# Reshaping a helical minibinder against an AMMECR1 domain

The target was a bacterial AMMECR1 domain-containing protein, and the starting design was a 73-residue minibinder.

Target sequence: MPTDPLGSALLVSARNAIGAKFGRPPQPVTPLPELTAPGASFVTLTQNGQLRGCIGSLEAQRPLASDVAENAFAAAFRDRRFPPLSEQELPRTRVEVSLLTPAEPFPVRSEEDALARLRPGVDGLILSYGRRRATFLPQVWESLPEPRQFMAQLKLKAGLAADFWDPEIRLARYGVRKWKET

Starting binder: MSEDYDLDAFESLSPNIKEVLQNIFEAARRRRRRGRPTPESAIRDTRLIYAMFGDILEDPEDMDKLLEMYRQA

Folding the sequences together gives this model.
């Protein structure tokens, strides 16, 4: 079990949500301010290192504790790639929670400045221009390791031309924190 | 590559999104030629597809179809 109080609370929240389907009493969850603040998470279930379910949120629209609980339930029972999780599967099922950290403004002088300062494999990136908005999570770097291509595809996702740049483009970046049951 | 992915099955996706998908699938194809699949790669691919497109796909069956196309790239 992780020693981080937030990670422990999120892993327990996820397991409680799954166990509730089977009438299992919840384990106590330490109250933390982060649990009531809006948060976006992914819950991944594995068995013997293999995927058993994975559901997540890309936007922080509901309290983090609720987001984790709902994603855990969906990963266990509503991931269409798998049958609903059975109670006898619980002891061999491992939970991982990924939390998107709050986005922070990423002010840049130019596109070339942005490209030079992006951190491949690390930065999640949000691009906004007028009503257009798109987000890539850090995992996207695995497919687009070159910053110019990463930015070009993000612009396309936002409905902009791949080579478009305007000083009114606003960027924000964020990270991902992960906790896994052992 | 001369092979195109059948993105017409996704009528609600804009031409820009289809272009992003084409580029992502091509990048995945290049990466797989250099490496061997592992059990961990299925977890990674699922997270990647959610990371790129989870905010724009409305039908869960579309997400499943997209993941399958990605794995076959």
């Amino acid at each position: 079990m992780p020693t981080d109080p937030l990670g422990s609370a999120l892993l327990v929240s996820a397991r409680n949500a799954i166990g509730a389907k089977f009438g299992r009493p919840p384990q106590p969850v330490t109250p933390l301010p982060e649990l009531t603040a809006p948060g976006a998470s992914f819950v991944t279930l594995t068995q013997n290192g293999q995927l058993r379910g994975c559901i997540g949120s890309l936007e922080a629209q509901r309290p983090l504790a609720s987001d984790v609980a709902e994603n855990a339930f969906a990963a266990a029972f509503r991931d269409r790639r798998f049958p609903p999780l059975s109670e006898q599967e619980l002891p061999r099922t491992r939970v991982e929670v990924s939390l998107l950290t709050p986005a922070e403004p990423f002010p840049v002088r130019s596109e070339e400045d942005a490209l030079a300062r992006l951190r491949p494999g690390v930065d999640g990136l949000i691009l906004s221009y007028g009503r257009r908005r798109a987000t890539f999570l850090p995992q996207v770097w695995e497919s687009l390791p070159e910053p110019r291509q990463f930015m070009a595809q993000l612009k396309l996702k936002a409905g902009l031309a791949a080579d478009f740049w305007d000083p009114e483009i606003r960027l924000a970046r964020y990270g991902v924190r992960k906790w896994k049951e052992t | 590559m001369s092979e195109d992915y059948d993105l017409d099955a996704f009528e609600s996706l804009s031409p820009n999104i289809k272009e992003v998908l084409q580029n992502i699938f091509e990048a995945a194809r290049r990466r797989r030629r250099r490496g061997r699949p592992t059990p961990e790669s299925a977890i990674r691919d699922t997270r990647l597809i959610y990371a790129m497109f989870g905010d724009i796909l409305e039908d869960p069956e579309d997400m499943d179809k997209l993941l399958e196309m990605y794995r076959q790239a």

All structures and outcomes here were computed, and none was checked by experiment.

The binder engaged the target with three helices. Helix 1 lay along the target's S143, L144, Q153, L156 and K157. Helix 2 crossed the strands carrying target F42, T44, L51 and C54, and formed salt bridges from binder R44, R47 and D55 to target E142, E96 and K157, respectively. Helix 3 rested L67 against target R81.

Each variant was made from the best design so far, called the parent.

## 1. I43V and P60Y

This variant scored below the starting design. Binder I43 had rested on target T46 and L51, while P60 in helix 3 only grazed target R80. Shortening the isoleucine may have loosened its fit, but the variant could not be placed reliably, leaving the cause open.

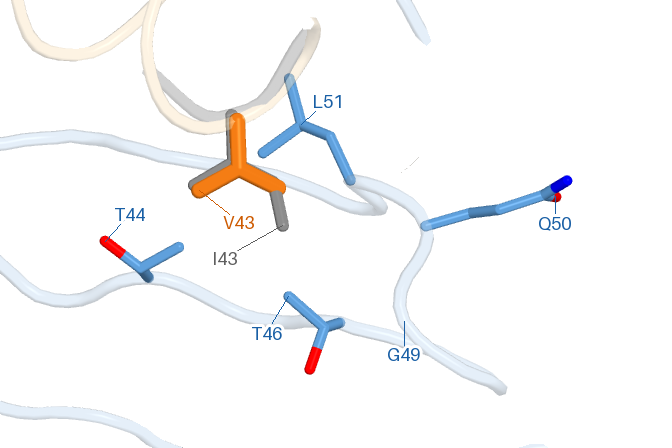
I43V beside target T44, T46 and L51, with the old side chain gray, the new one orange and target residues blue. These views use one predicted model apiece and draw its polar contacts as dashes; the text follows the consensus of the predictions, so the two can differ.

## 2. N16Y and P60V

With N16Y and P60V, the modelled interface deteriorated sharply. Binder N16 had hydrogen-bonded to the target backbone at L156 and L160, an arrangement a bulky tyrosine might struggle to copy. No dependable pose emerged, and replacing the proline could also have mattered.

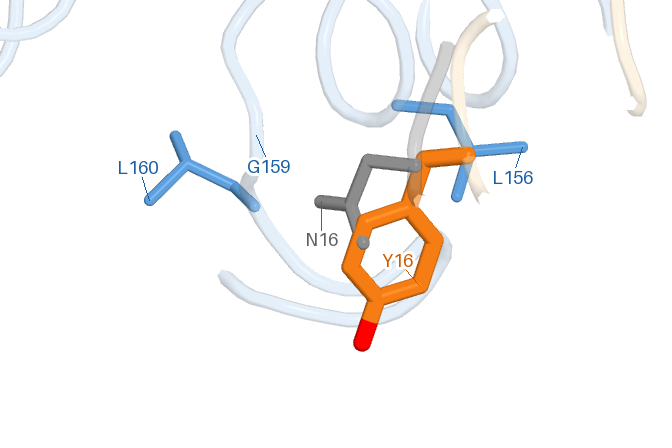
N16Y near target L156, G159 and L160.

## 3. A51G and D64A

Together, A51G and D64A were computed to be favorable, and both were carried forward. Binder A51 had leaned on target L137, whereas glycine formed a backbone-to-backbone hydrogen bond with it. Removing the methyl group plausibly let helix 2 approach this loop more closely. Binder position 64 skimmed target R80 before and after, though its contribution cannot be separated out.

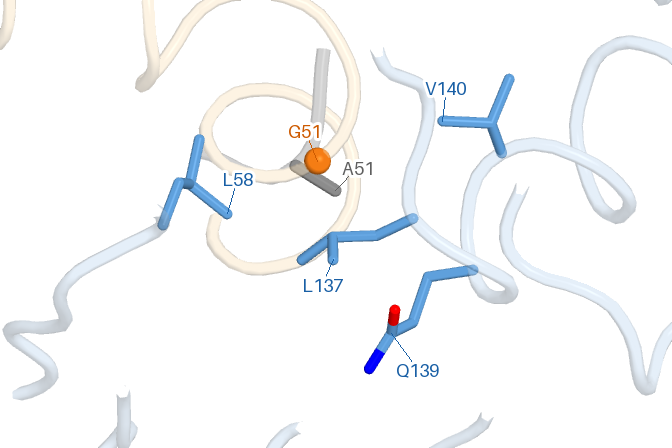
A51G among target L58, L137, Q139 and V140.

## 4. V20H and A64D

Adding V20H while reverting with A64D ranked lower than the parent. Binder V20 had nestled against target L156 and K157, but histidine left them and only brushed L144. Nearby, binder N23 lost its hydrogen bond to target Q153. The restored D64 made contact with target R80, so a larger, more polar ring disturbing helix 1 seems the likelier explanation.

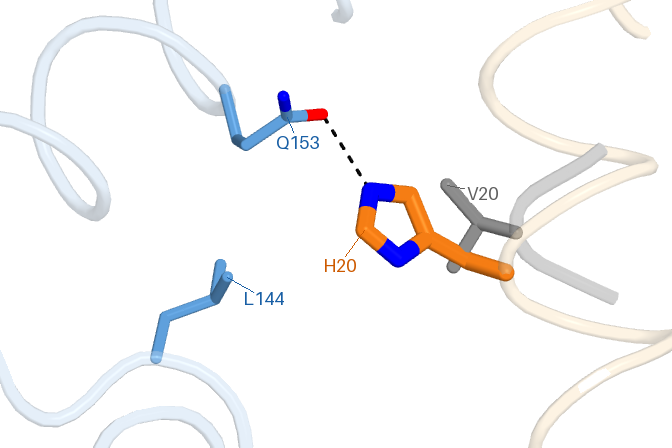
V20H near target L144 and Q153, with the old binder laid onto the new pose.

## 5. I43L and R47H

This pair scored level with the parent and was not kept. Binder L43 preserved the contact with target L51 and reached target T46. Binder H47 retained the hydrogen bond to target T44, but shed both arginine's salt bridge to E96 and its closeness to the positive K178. Losing an attraction and a repulsion together may have evened out.

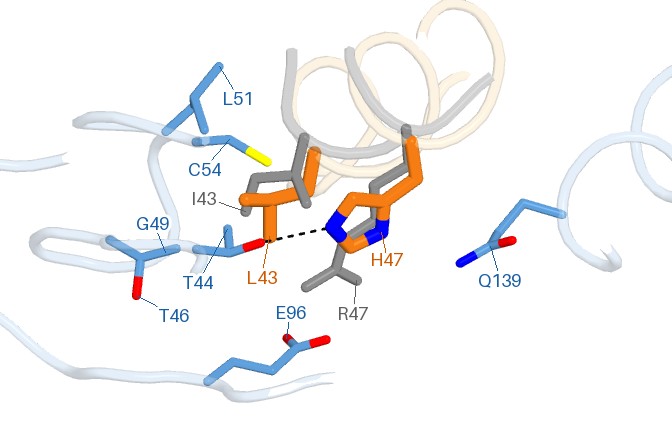
R47H and I43L with target T44, T46, L51, E96 and Q139.

## 6. A42P

On its own, A42P was predicted to stabilize the complex greatly, and the variant became the parent. Proline sat against target L51, just as alanine had. The gains lay elsewhere on helix 2, where binder I43 met target T44 and binder I56 met target K157. Proline restricts the backbone and is often comfortable near the start of a helix, so it may have helped seat the whole segment.

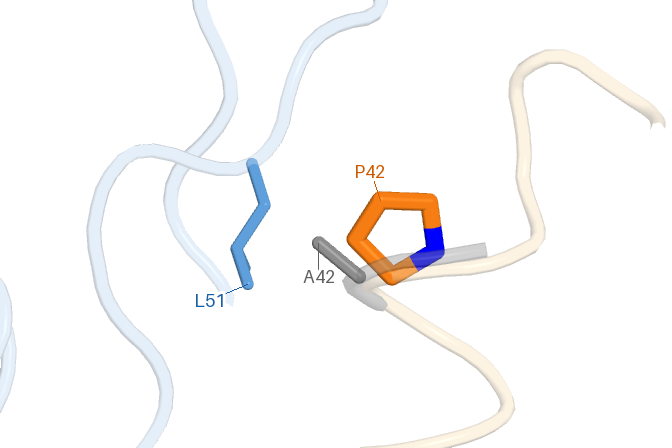
A42P next to target L51.

## 7. L67V

L67V left the ranking essentially unchanged, so the parent stayed. The shorter side chain nearly lost touch with target R81, while binder A64 came into contact with that arginine, perhaps compensating.

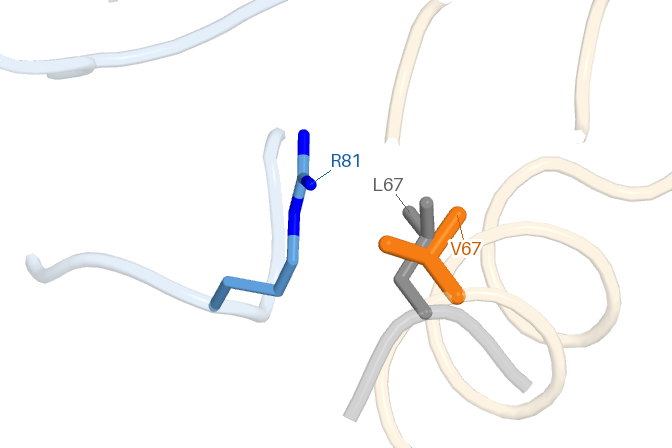
L67V next to target R81.

## 8. D55S

The single edit D55S scored far below the parent. Binder D55 had lain against target L58 and formed a salt bridge with K157. Serine, shorter and uncharged, lost the bridge and scarcely reached L58, and binder I56 also parted from K157. This suggests that pairing the target's lysine with a carboxylate held this end of helix 2 in place.

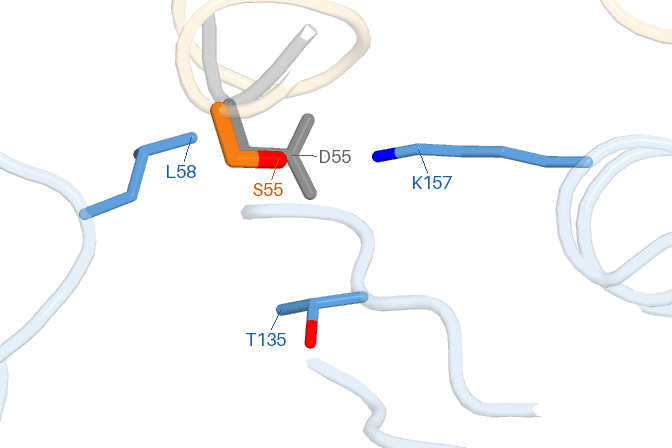
D55S with target L58, T135 and K157.

## 9. M52A and L67I

The modelled interface improved with M52A and L67I, and both joined the parent. Binder A52 gave up methionine's contacts with target V140 and L144, yet still touched F136 and kept its backbone hydrogen bond to K157. Binder I67 stayed on target R81, now accompanied by A64 and E68, and the backbone of binder I24 bonded to target S143. Less bulk at 52 may have let the helices settle, but neither edit was tested alone.

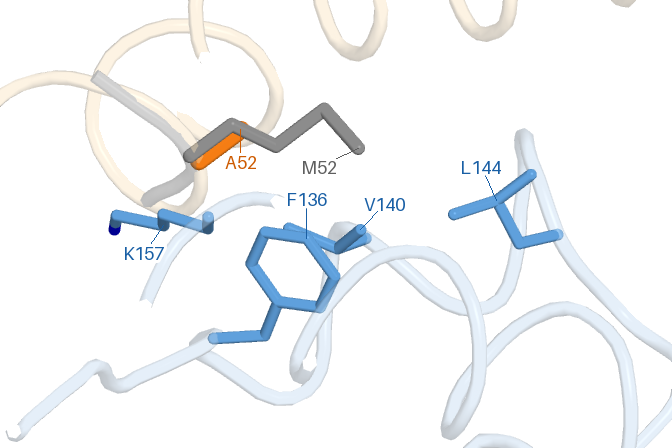
M52A among target F136, V140, L144 and K157.

## 10. N16G and I56E

Combining N16G with I56E was computed to be neutral, and neither was retained. Glycine dropped the hydrogen bonds from binder N16 to the target backbone at L156 and K157. Binder E56 lay against K157 as isoleucine had, without forming a salt bridge. New contacts from binder V20 to target F136 and Q153 may have offset the loss.

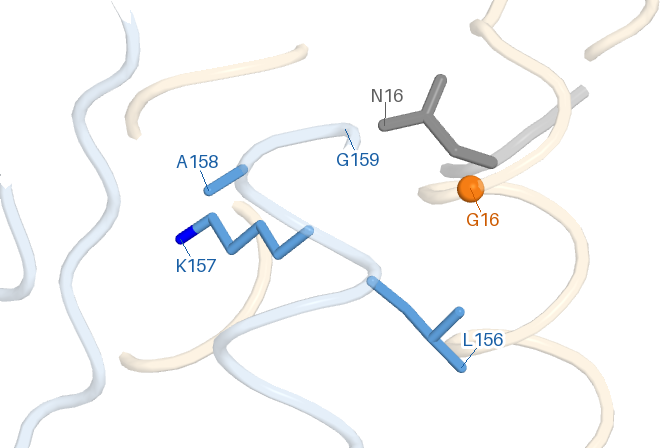
N16G beside target L156, K157, A158 and G159.

## 11. A27Y and G51L

These edits were predicted to destabilize the complex severely. Both added contacts: binder Y27 with target S143 and P145, and the binder's new leucine with target F42, L137 and Q139. However, the backbone hydrogen bond to L137 disappeared, and binder R47 and L48 came away from Q139. The leucine probably wedged helix 2 outward, although the tyrosine may share responsibility.

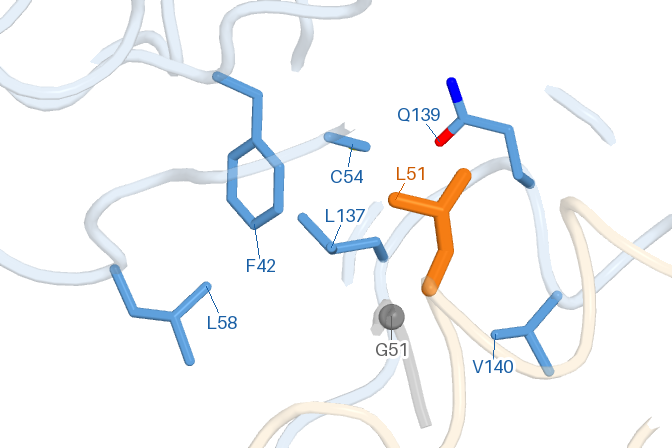
G51L among target F42, L137, Q139 and V140.

## 12. N16G and I17S

The variant carrying N16G and I17S ranked alongside the parent and did not replace it. Both smaller residues made only glancing contact with target L156 and K157, while binder V20 again found target F136 and Q153. Helix 1 appeared able to adjust when these side chains were trimmed.

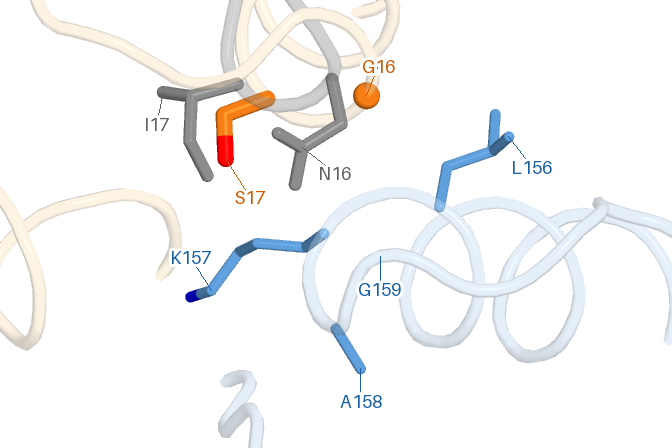
N16G and I17S beside target L156, K157, A158 and G159.

## 13. P42L and T46F

P42L with T46F was computed to be highly unfavorable. Binder L42 held no lasting contact with the target. Binder F46 touched target L51, C54 and R81, but lacked threonine's hydrogen bond to R81. Losing that bond, losing proline's rigidity, or both could explain the drop.

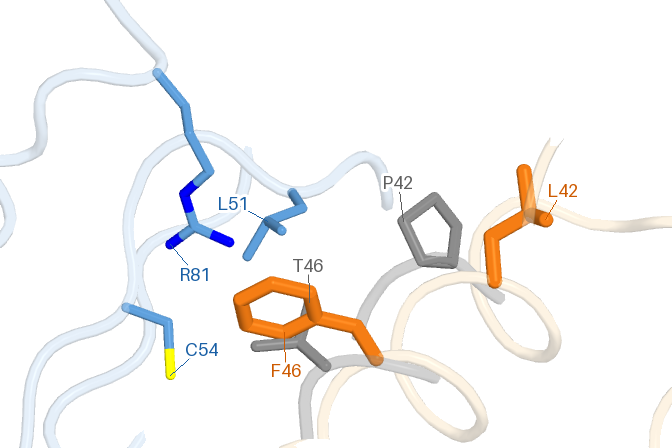
T46F and P42L with target L51, C54 and R81.

## 14. P42Y and D55Q

This combination ranked far lower than the parent. It removed both the proline on target L51 and the charge paired with target K157. No trustworthy pose was available to inspect, but the result agreed with the earlier single edits at these positions.

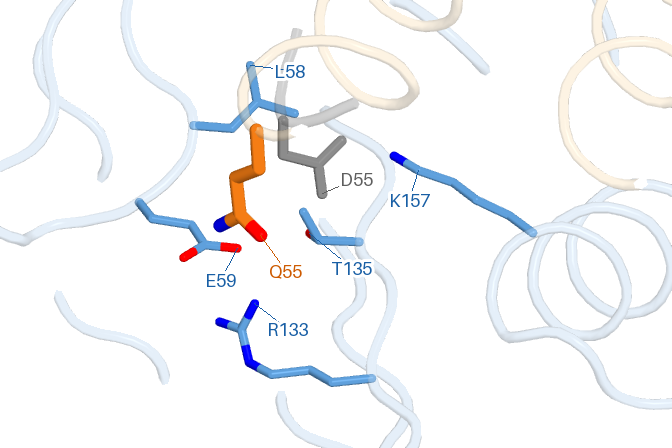
D55Q near target L58, E59 and K157, with the variant laid onto the parent's pose.

## 15. E61Y and Y70R

The modelled interface deteriorated badly after E61Y and Y70R. In the parent, binder E61 formed a salt bridge with target R80, and binder Y70 hardly reached target S143. Removing the bridge is a plausible cause, but the variant's placement was uncertain, and Y70 might have supported the binder's own fold.

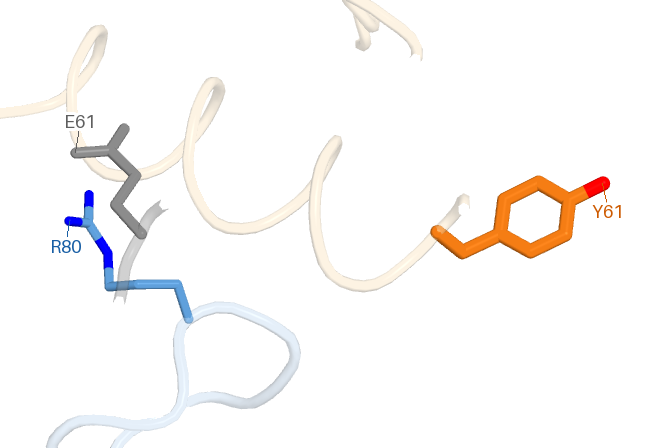
E61Y near target R80, with the variant laid onto the parent's pose.

## 16. R47E and K65R

R47E and K65R scored about the same as the parent, which was retained. Reversing the charge at binder position 47 swapped its partners: glutamate bridged to target K178 and sat near the like-charged E96. With both charges on the target here, either sign seemed to bring a similar compromise. Binder position 65 made no persistent contact in either form.

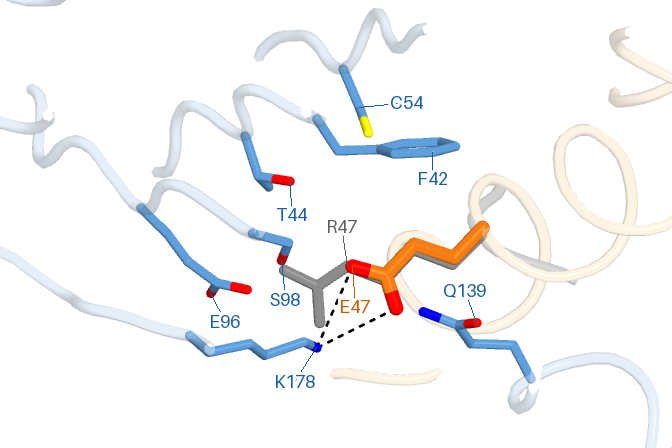
R47E with target T44, E96, Q139 and K178.

## What the target wants from a binder

The best design came from variant 9. It carried A42P, A51G, M52A, D64A and L67I, ranked far higher than the start, and had a confidently predicted interface.

Final binder: MSEDYDLDAFESLSPNIKEVLQNIFEAARRRRRRGRPTPESPIRDTRLIYGAFGDILEDPEDMAKLIEMYRQA

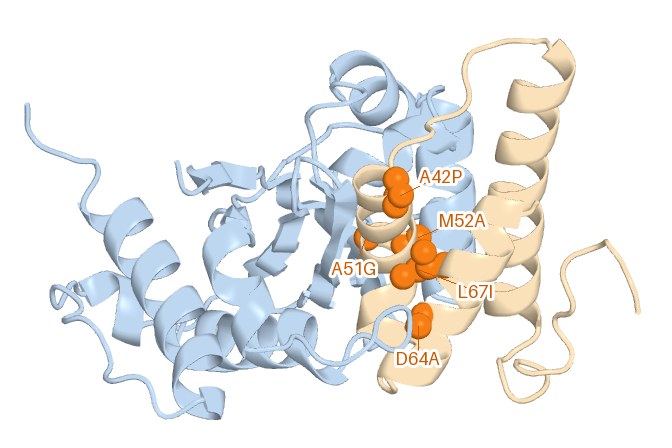
The final complex, with the target pale blue, the binder pale orange and side chains that differ from the start as orange spheres.

The predictions favor a closely seated helix 2. The firmest evidence, from single edits, supports proline at binder position 42 against target L51, and aspartate at 55 paired with target K157. Paired edits suggest keeping binder positions 51 and 52 small, where the backbone bonds to target L137 and K157.

Less directly, the predictions favor a compact hydrophobic residue at binder position 20, a hydrogen-bonding threonine at 46, and an acidic residue at 61 facing target R80. There was more freedom at binder position 47, which accepted histidine or glutamate, and at 67, which accommodated leucine, valine or isoleucine. Binder positions 16 and 17 tolerated trimming.

The changes to avoid are neutralizing binder D55, replacing P42 and, probably, adding bulk at 46 or 51. Larger side chains at those two positions touched more of the target, but each cost a hydrogen bond, and their variants ranked far lower.